# Mutational analysis of a minibinder against a DUF1937 family protein

The target was a DUF1937 family protein from Rhodospirillales. Its site comprised a helical stretch with charged and hydrophobic side chains, an adjoining strand and nearby loops. All structures and binding effects described here, however plausible, were computed rather than measured.

Target sequence: MGRRRACPRGCHAGERRQGTCAREGTVSGTTFWYLASPYSRYPGGIEEAFRLALRETGRLVSAGVPVFSPIAHTHPVAVECGLDPYSHDIWIPVDEPIMRAASGLIMLRAESWEQSYGMRLELEAFTAAGKPVVWMDVGTVPAELRRAP

Starting binder, 69 residues: DPALKELLRELGMTDEDVVESMVEIYRDFKARGRSLKEFVQIVLMVLNGGNPSDSDVERYTKIFWERLN

In the starting model, the binder's Asp15 and Asp17 paired with target Arg41, and its second and third helices lay against target Arg120 and Glu124. In the following binder loop, Gly49 hydrogen-bonded to target Arg109, and Asn51 to target Val133 and Trp135. Each trial mutated the working design, the best binder up to that point.

(1) Asp17→Glu + Ser21→Ala + Ile42→Thr presumably made the binder far inferior to the starting design. The pose changed: in helix 2, Glu17 paired with target Arg120 instead of Arg41, and Ala21 lacked the hydroxyl that had bonded to Arg120. In helix 3, Thr42 bonded to target Glu96, whereas isoleucine had rested on Glu124. No single mutation could be blamed.

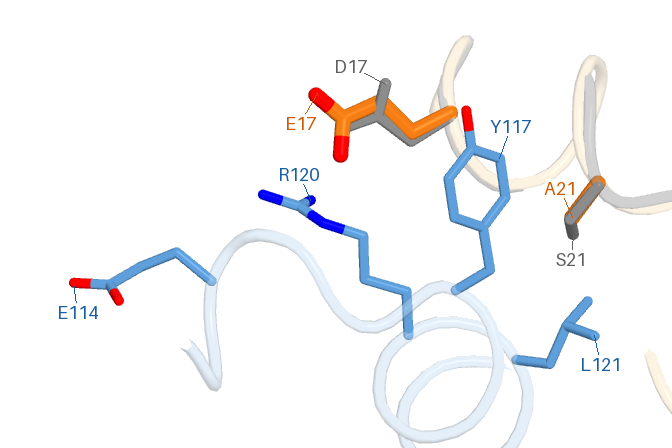
Asp17→Glu and Ser21→Ala by target Tyr117, Arg120 and Leu121, with old side chains gray, new ones orange and target residues blue. Only one of the repeated predictions is pictured each time, with dashes for its possible hydrogen bonds; only those that persist from model to model count as bonds in the text.

(2) Owing to Val46→Phe, the modelled complex weakened. Valine in helix 3 had lain against target Arg120; the ring kept that contact and also reached target Trp113 and Glu114. The added contacts did not explain the loss, although the ring may have been too bulky to sit comfortably.

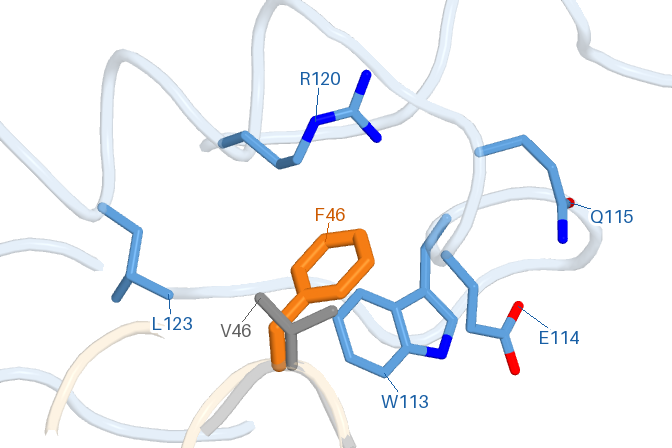
Val46→Phe by target Trp113, Glu114 and Arg120.

(3) With Val18→Ala + Glu38→Ile, the binder was predicted to bind more strongly. Ala18 in helix 2 still touched target Arg120 but no longer Gln115. Ile38 in helix 3 settled on target Thr127, where glutamate had made no lasting contact, and the binder's Gln41 and Ile42 joined it. This hydrophobic packing may have outweighed the loss of Asp15's salt bridge. Both mutations entered the working design.

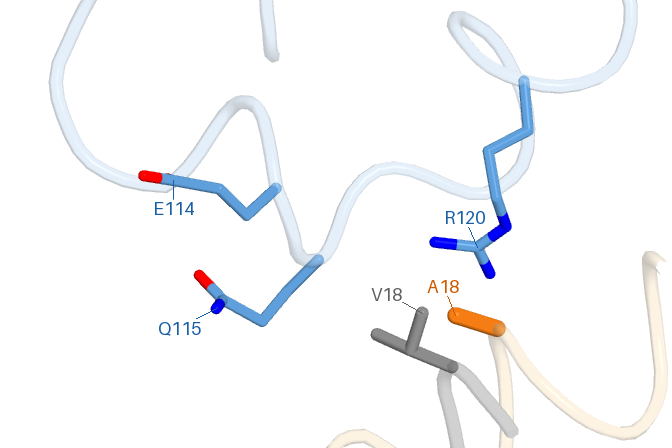
Val18→Ala by target Gln115 and Arg120.

(4) In terms of binding, Ile42→Leu + Asn51→Asp presumably left the binder far inferior to the working design. Leu42 stayed on target Glu124 but exchanged Thr127 for Leu123. Asp51 kept the hydrogen bond to target Trp135 and lost the one to the Val133 backbone, probably because a carboxylate cannot donate as an amide does. Either change could have been responsible.

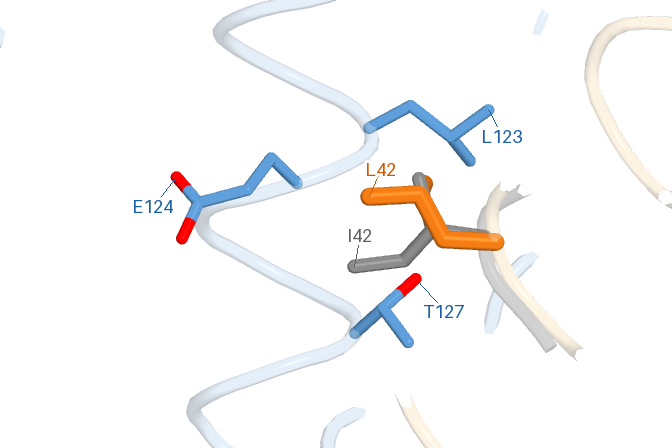
Ile42→Leu by target Leu123, Glu124 and Thr127.

(5) Under Ser21→Thr + Arg34→Tyr, the predicted complex weakened. Thr21 lay against target Tyr117 and Arg120 without serine's hydrogen bond to the latter. In the loop between the helices, Tyr34 touched target Ala128 but gave up arginine's salt bridge to Glu124. The new packing apparently did not repay the two polar interactions.

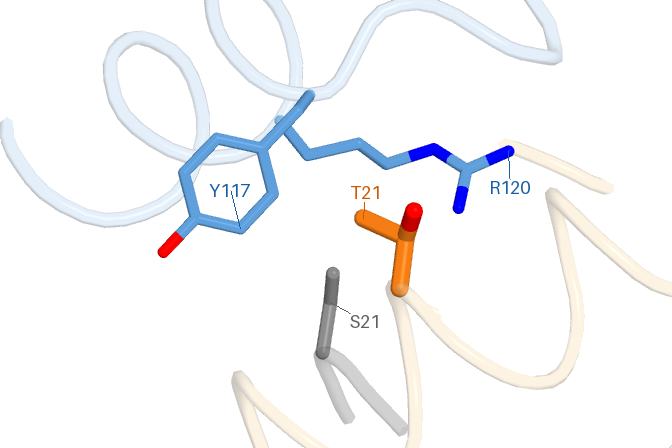
Ser21→Thr by target Tyr117 and Arg120.

(6) Given Ile25→Leu + Tyr26→Phe + Phe29→Val, the binder was expected to bind about as strongly as before. Within helix 2, Leu25 added target Arg120 and Leu121 to its contact with Glu124, and Val29 reached Glu124 as phenylalanine had. Neither residue at position 26 engaged the target steadily. These changes, which preserved hydrophobic character, were not retained.

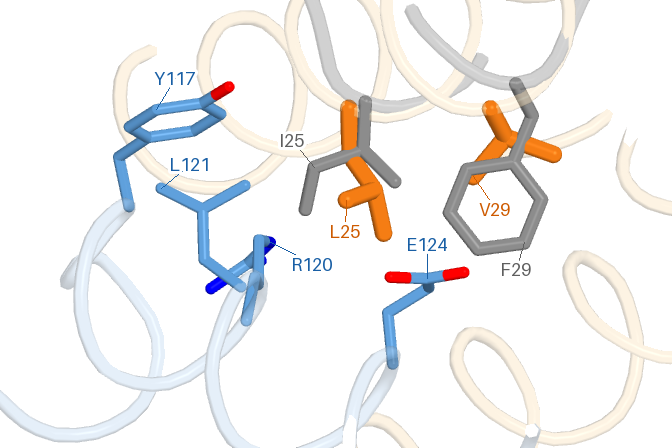
Ile25→Leu and Phe29→Val by target Arg120, Leu121 and Glu124.

(7) Gly50→Ala presumably left the binder on par with the working design. This loop glycine had only grazed target Arg109 and Trp135, and alanine merely brushed Trp135. There seemed to be room for a methyl group but little for it to do, and glycine stayed.

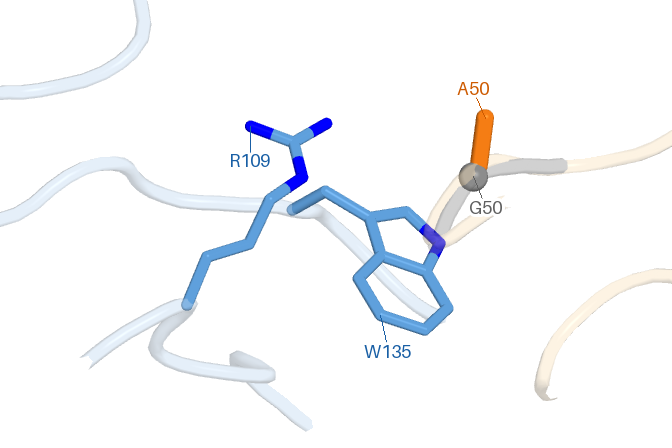
Gly50→Ala by target Arg109 and Trp135.

(8) After Gly50→Ser, the modelled complex held much as before. Serine likewise made only marginal contact with target Trp135, and its hydroxyl found no target partner. The position appeared indifferent among these small residues, and the working design was unchanged.

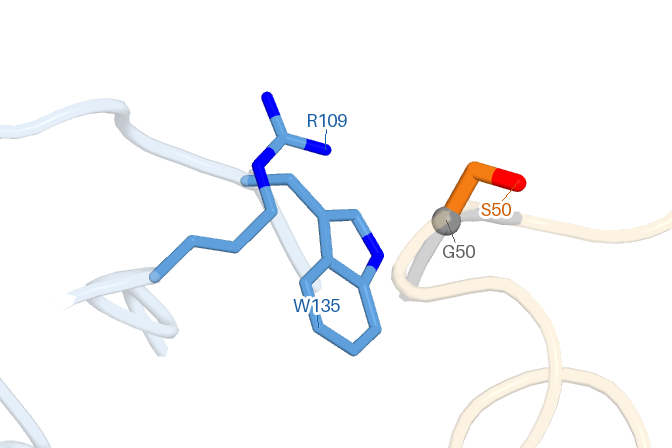
Gly50→Ser by target Arg109 and Trp135.

(9) Carrying Asp17→Arg + Ser21→Tyr + Met45→Tyr, the binder was predicted to bind far less strongly. It could not be placed reliably, so only the former contacts offered clues. Arg17 put a positive charge where aspartate had paired with target Arg41. Bulky rings replaced both the serine bonded to target Arg120 and the flexible helix 3 methionine on target Leu123 and Trp135. Repulsion and crowding were both plausible.

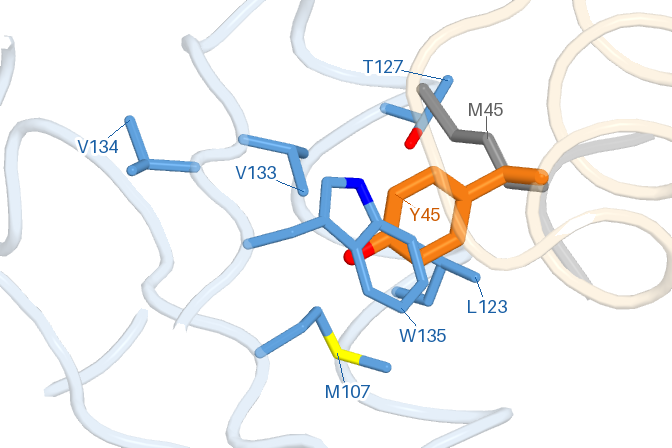
Met45→Tyr by target Leu123, Thr127 and Trp135.

(10) Ala18→Thr + Gly50→Met + Asn51→Val presumably made the binder far inferior to the working design. No dependable pose emerged. Valine could not reproduce asparagine's side-chain hydrogen bonds to target Val133 and Trp135, while the other mutations added bulk beside target Arg120 and Trp135. Their separate costs remained unknown.

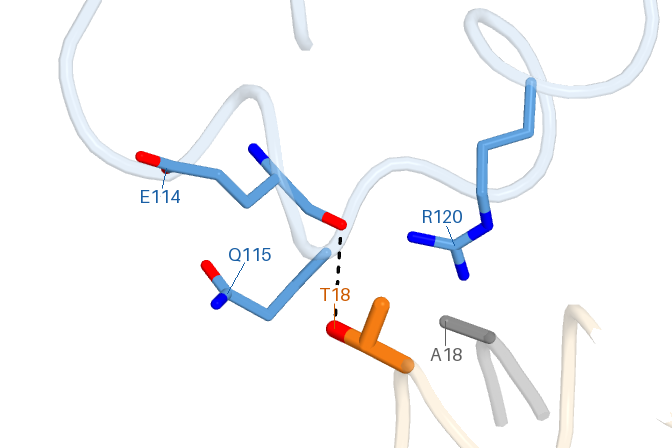
Ala18→Thr by target Gln115 and Arg120.

(11) Owing to Asp15→Glu + Asp17→Ala + Phe29→Met, the predicted complex weakened greatly, and its arrangement became uncertain. Ala17 removed the charge that had paired with target Arg41. Asp15 had only skimmed target Glu114, Gln115 and Arg120, and Phe29 had rested on Glu124. The missing salt bridge was a possible cause, but was not tested alone.

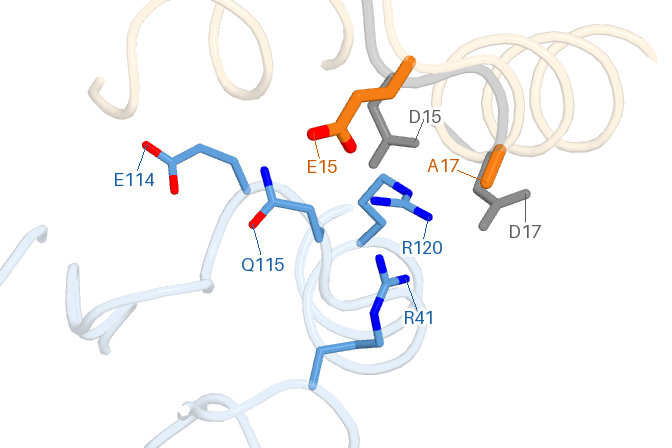
Asp15→Glu and Asp17→Ala by target Arg41, Gln115 and Arg120.

(12) With Arg34→His + Ile38→Gln + Ile42→Asp, the binder was expected to bind far less strongly. The model gave no trustworthy placement. The mutations removed the arginine paired with target Glu124 and both isoleucines on target Thr127. Asp42 would also have brought a negative charge against Glu124, so both packing and electrostatics probably suffered.

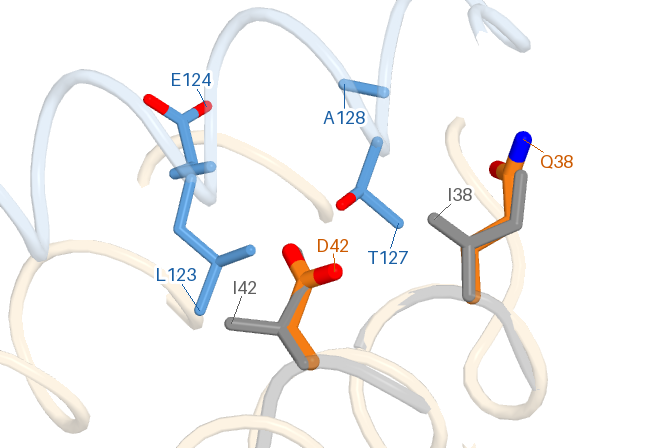
Ile38→Gln and Ile42→Asp by target Glu124, Thr127 and Ala128.

(13) Phe29→Val + Met45→Ser + Gly50→Ala presumably made the binder superior to the working design. Val29 stayed on target Glu124, Ser45 kept Trp135 but released Leu123, and Ala50 remained peripheral. Elsewhere, Asp15 gained a hydrogen bond to target Gln115, and the Ala18 backbone took over from Ser21 in bonding to target Arg120. Smaller side chains may have let the helices settle differently. Val29 and Ala50 had appeared in neutral trials, which pointed to Ser45 without isolating it. All three were carried forward.

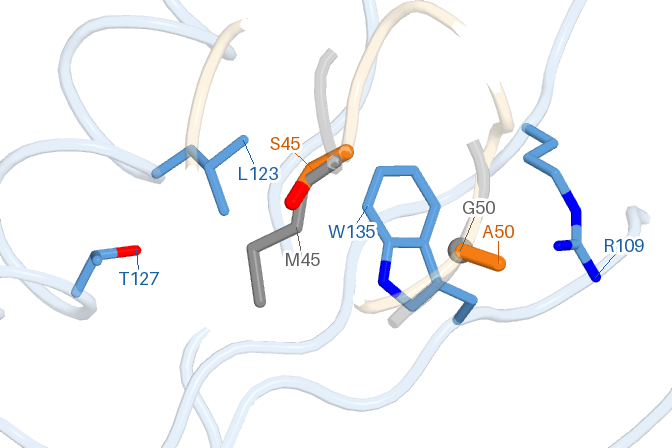
Met45→Ser and Gly50→Ala by target Arg109, Leu123 and Trp135.

(14) Under Ile25→Val + Arg32→Val, the modelled complex weakened greatly. Ile25 had spanned target Tyr117, Arg120 and Leu121, and the shorter valine no longer reached Leu121. Later in helix 2, Val32 lost arginine's salt bridge to target Glu96 and made no stable contact in its place. Either loss may have mattered.

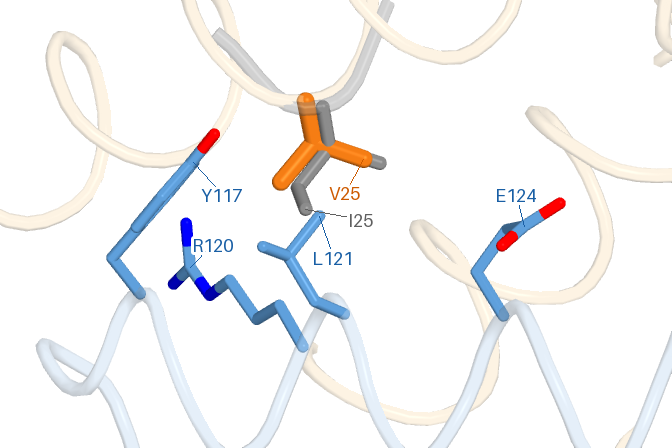
Ile25→Val by target Tyr117, Arg120 and Leu121.

(15) Given Met22→Ser, the binder was predicted to bind more strongly. Methionine in helix 2 had simply lain against target Arg120, whereas serine hydrogen-bonded to it; a small acceptor probably suited the guanidinium group better. Ser21 and Asp28 also gained hydrogen bonds to target Tyr117, the former to its backbone, and Arg32 switched from target Glu96 to Glu124. Ser22 joined the working design.

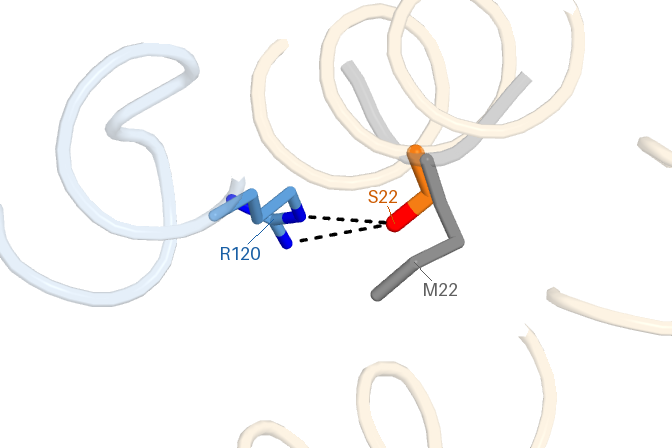
Met22→Ser by target Arg120.

(16) Val29→Met + Ile42→Ala presumably rendered the binder far inferior to the working design. Met29 scarcely met target Glu124, on which valine had rested. Ala42 kept target Leu123 and Glu124 but fell short of Arg120. The hydrogen bonds from Ser21 and Asp28 to target Tyr117 also vanished, suggesting that poorer packing had loosened helix 2.

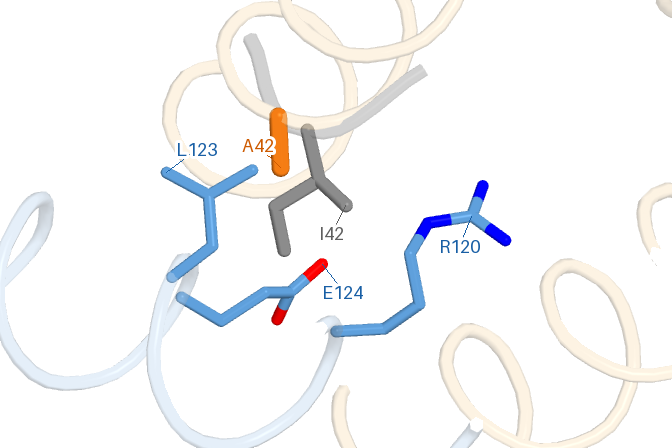
Ile42→Ala by target Arg120, Leu123 and Glu124.

(17) Owing to Asp15→Glu, the predicted complex weakened greatly. Aspartate in the loop before helix 2 had nestled against target Gln115 and hydrogen-bonded to it; with glutamate, no reliable pose was found. Since the charge was unchanged, side-chain length or loop geometry probably mattered. The same mutation may therefore have contributed in trial 11.

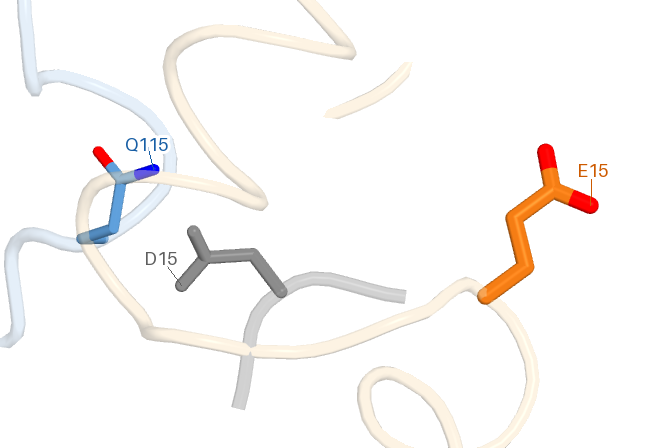
Asp15→Glu by target Gln115.

The best design overall came from trial 15 and carried Val18→Ala + Met22→Ser + Phe29→Val + Glu38→Ile + Met45→Ser + Gly50→Ala. It was predicted to bind far better than the starting design, with a confidently modelled interface.

Final binder: DPALKELLRELGMTDEDAVESSVEIYRDVKARGRSLKIFVQIVLSVLNGANPSDSDVERYTKIFWERLN

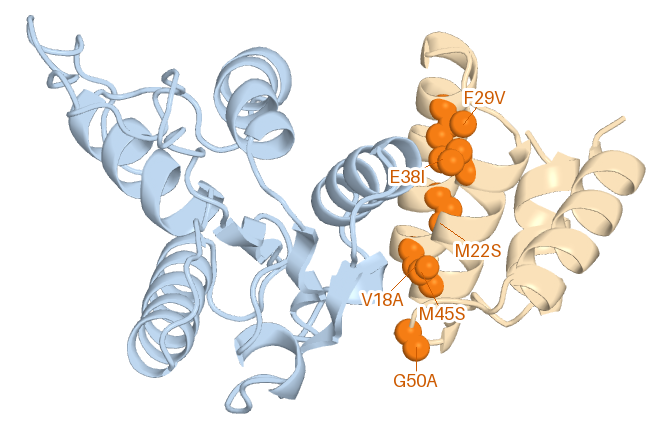
The final complex, with the target pale blue, the binder pale orange and side chains that differ from the start as orange spheres.

For this target, the predictions favored small residues and hydrogen-bond acceptors around its Arg120 and Tyr117, supplied by the binder's Ala18, Ser21 and Ser22. They favored aspartates at binder positions 15 and 17, facing target Gln115 and Arg41, and arginines at 32 and 34, facing target Glu124. Branched hydrophobic residues, namely Ile25, Val29, Ile38, Ile42 and Val46, covered the target's helical face from Trp113 to Ala128. At the target's strand, the preferred binder had a small residue at 45 and asparagine at 51 to bond with Val133 and Trp135, while position 50 accepted glycine, alanine or serine.

The clearest changes to avoid, each tested alone, were glutamate at binder position 15 and phenylalanine at 46. The predictions also disfavored removing the salt bridges, shortening Ile25 or replacing Ser21, Ile42 or Asn51, although that evidence came only from combined mutations.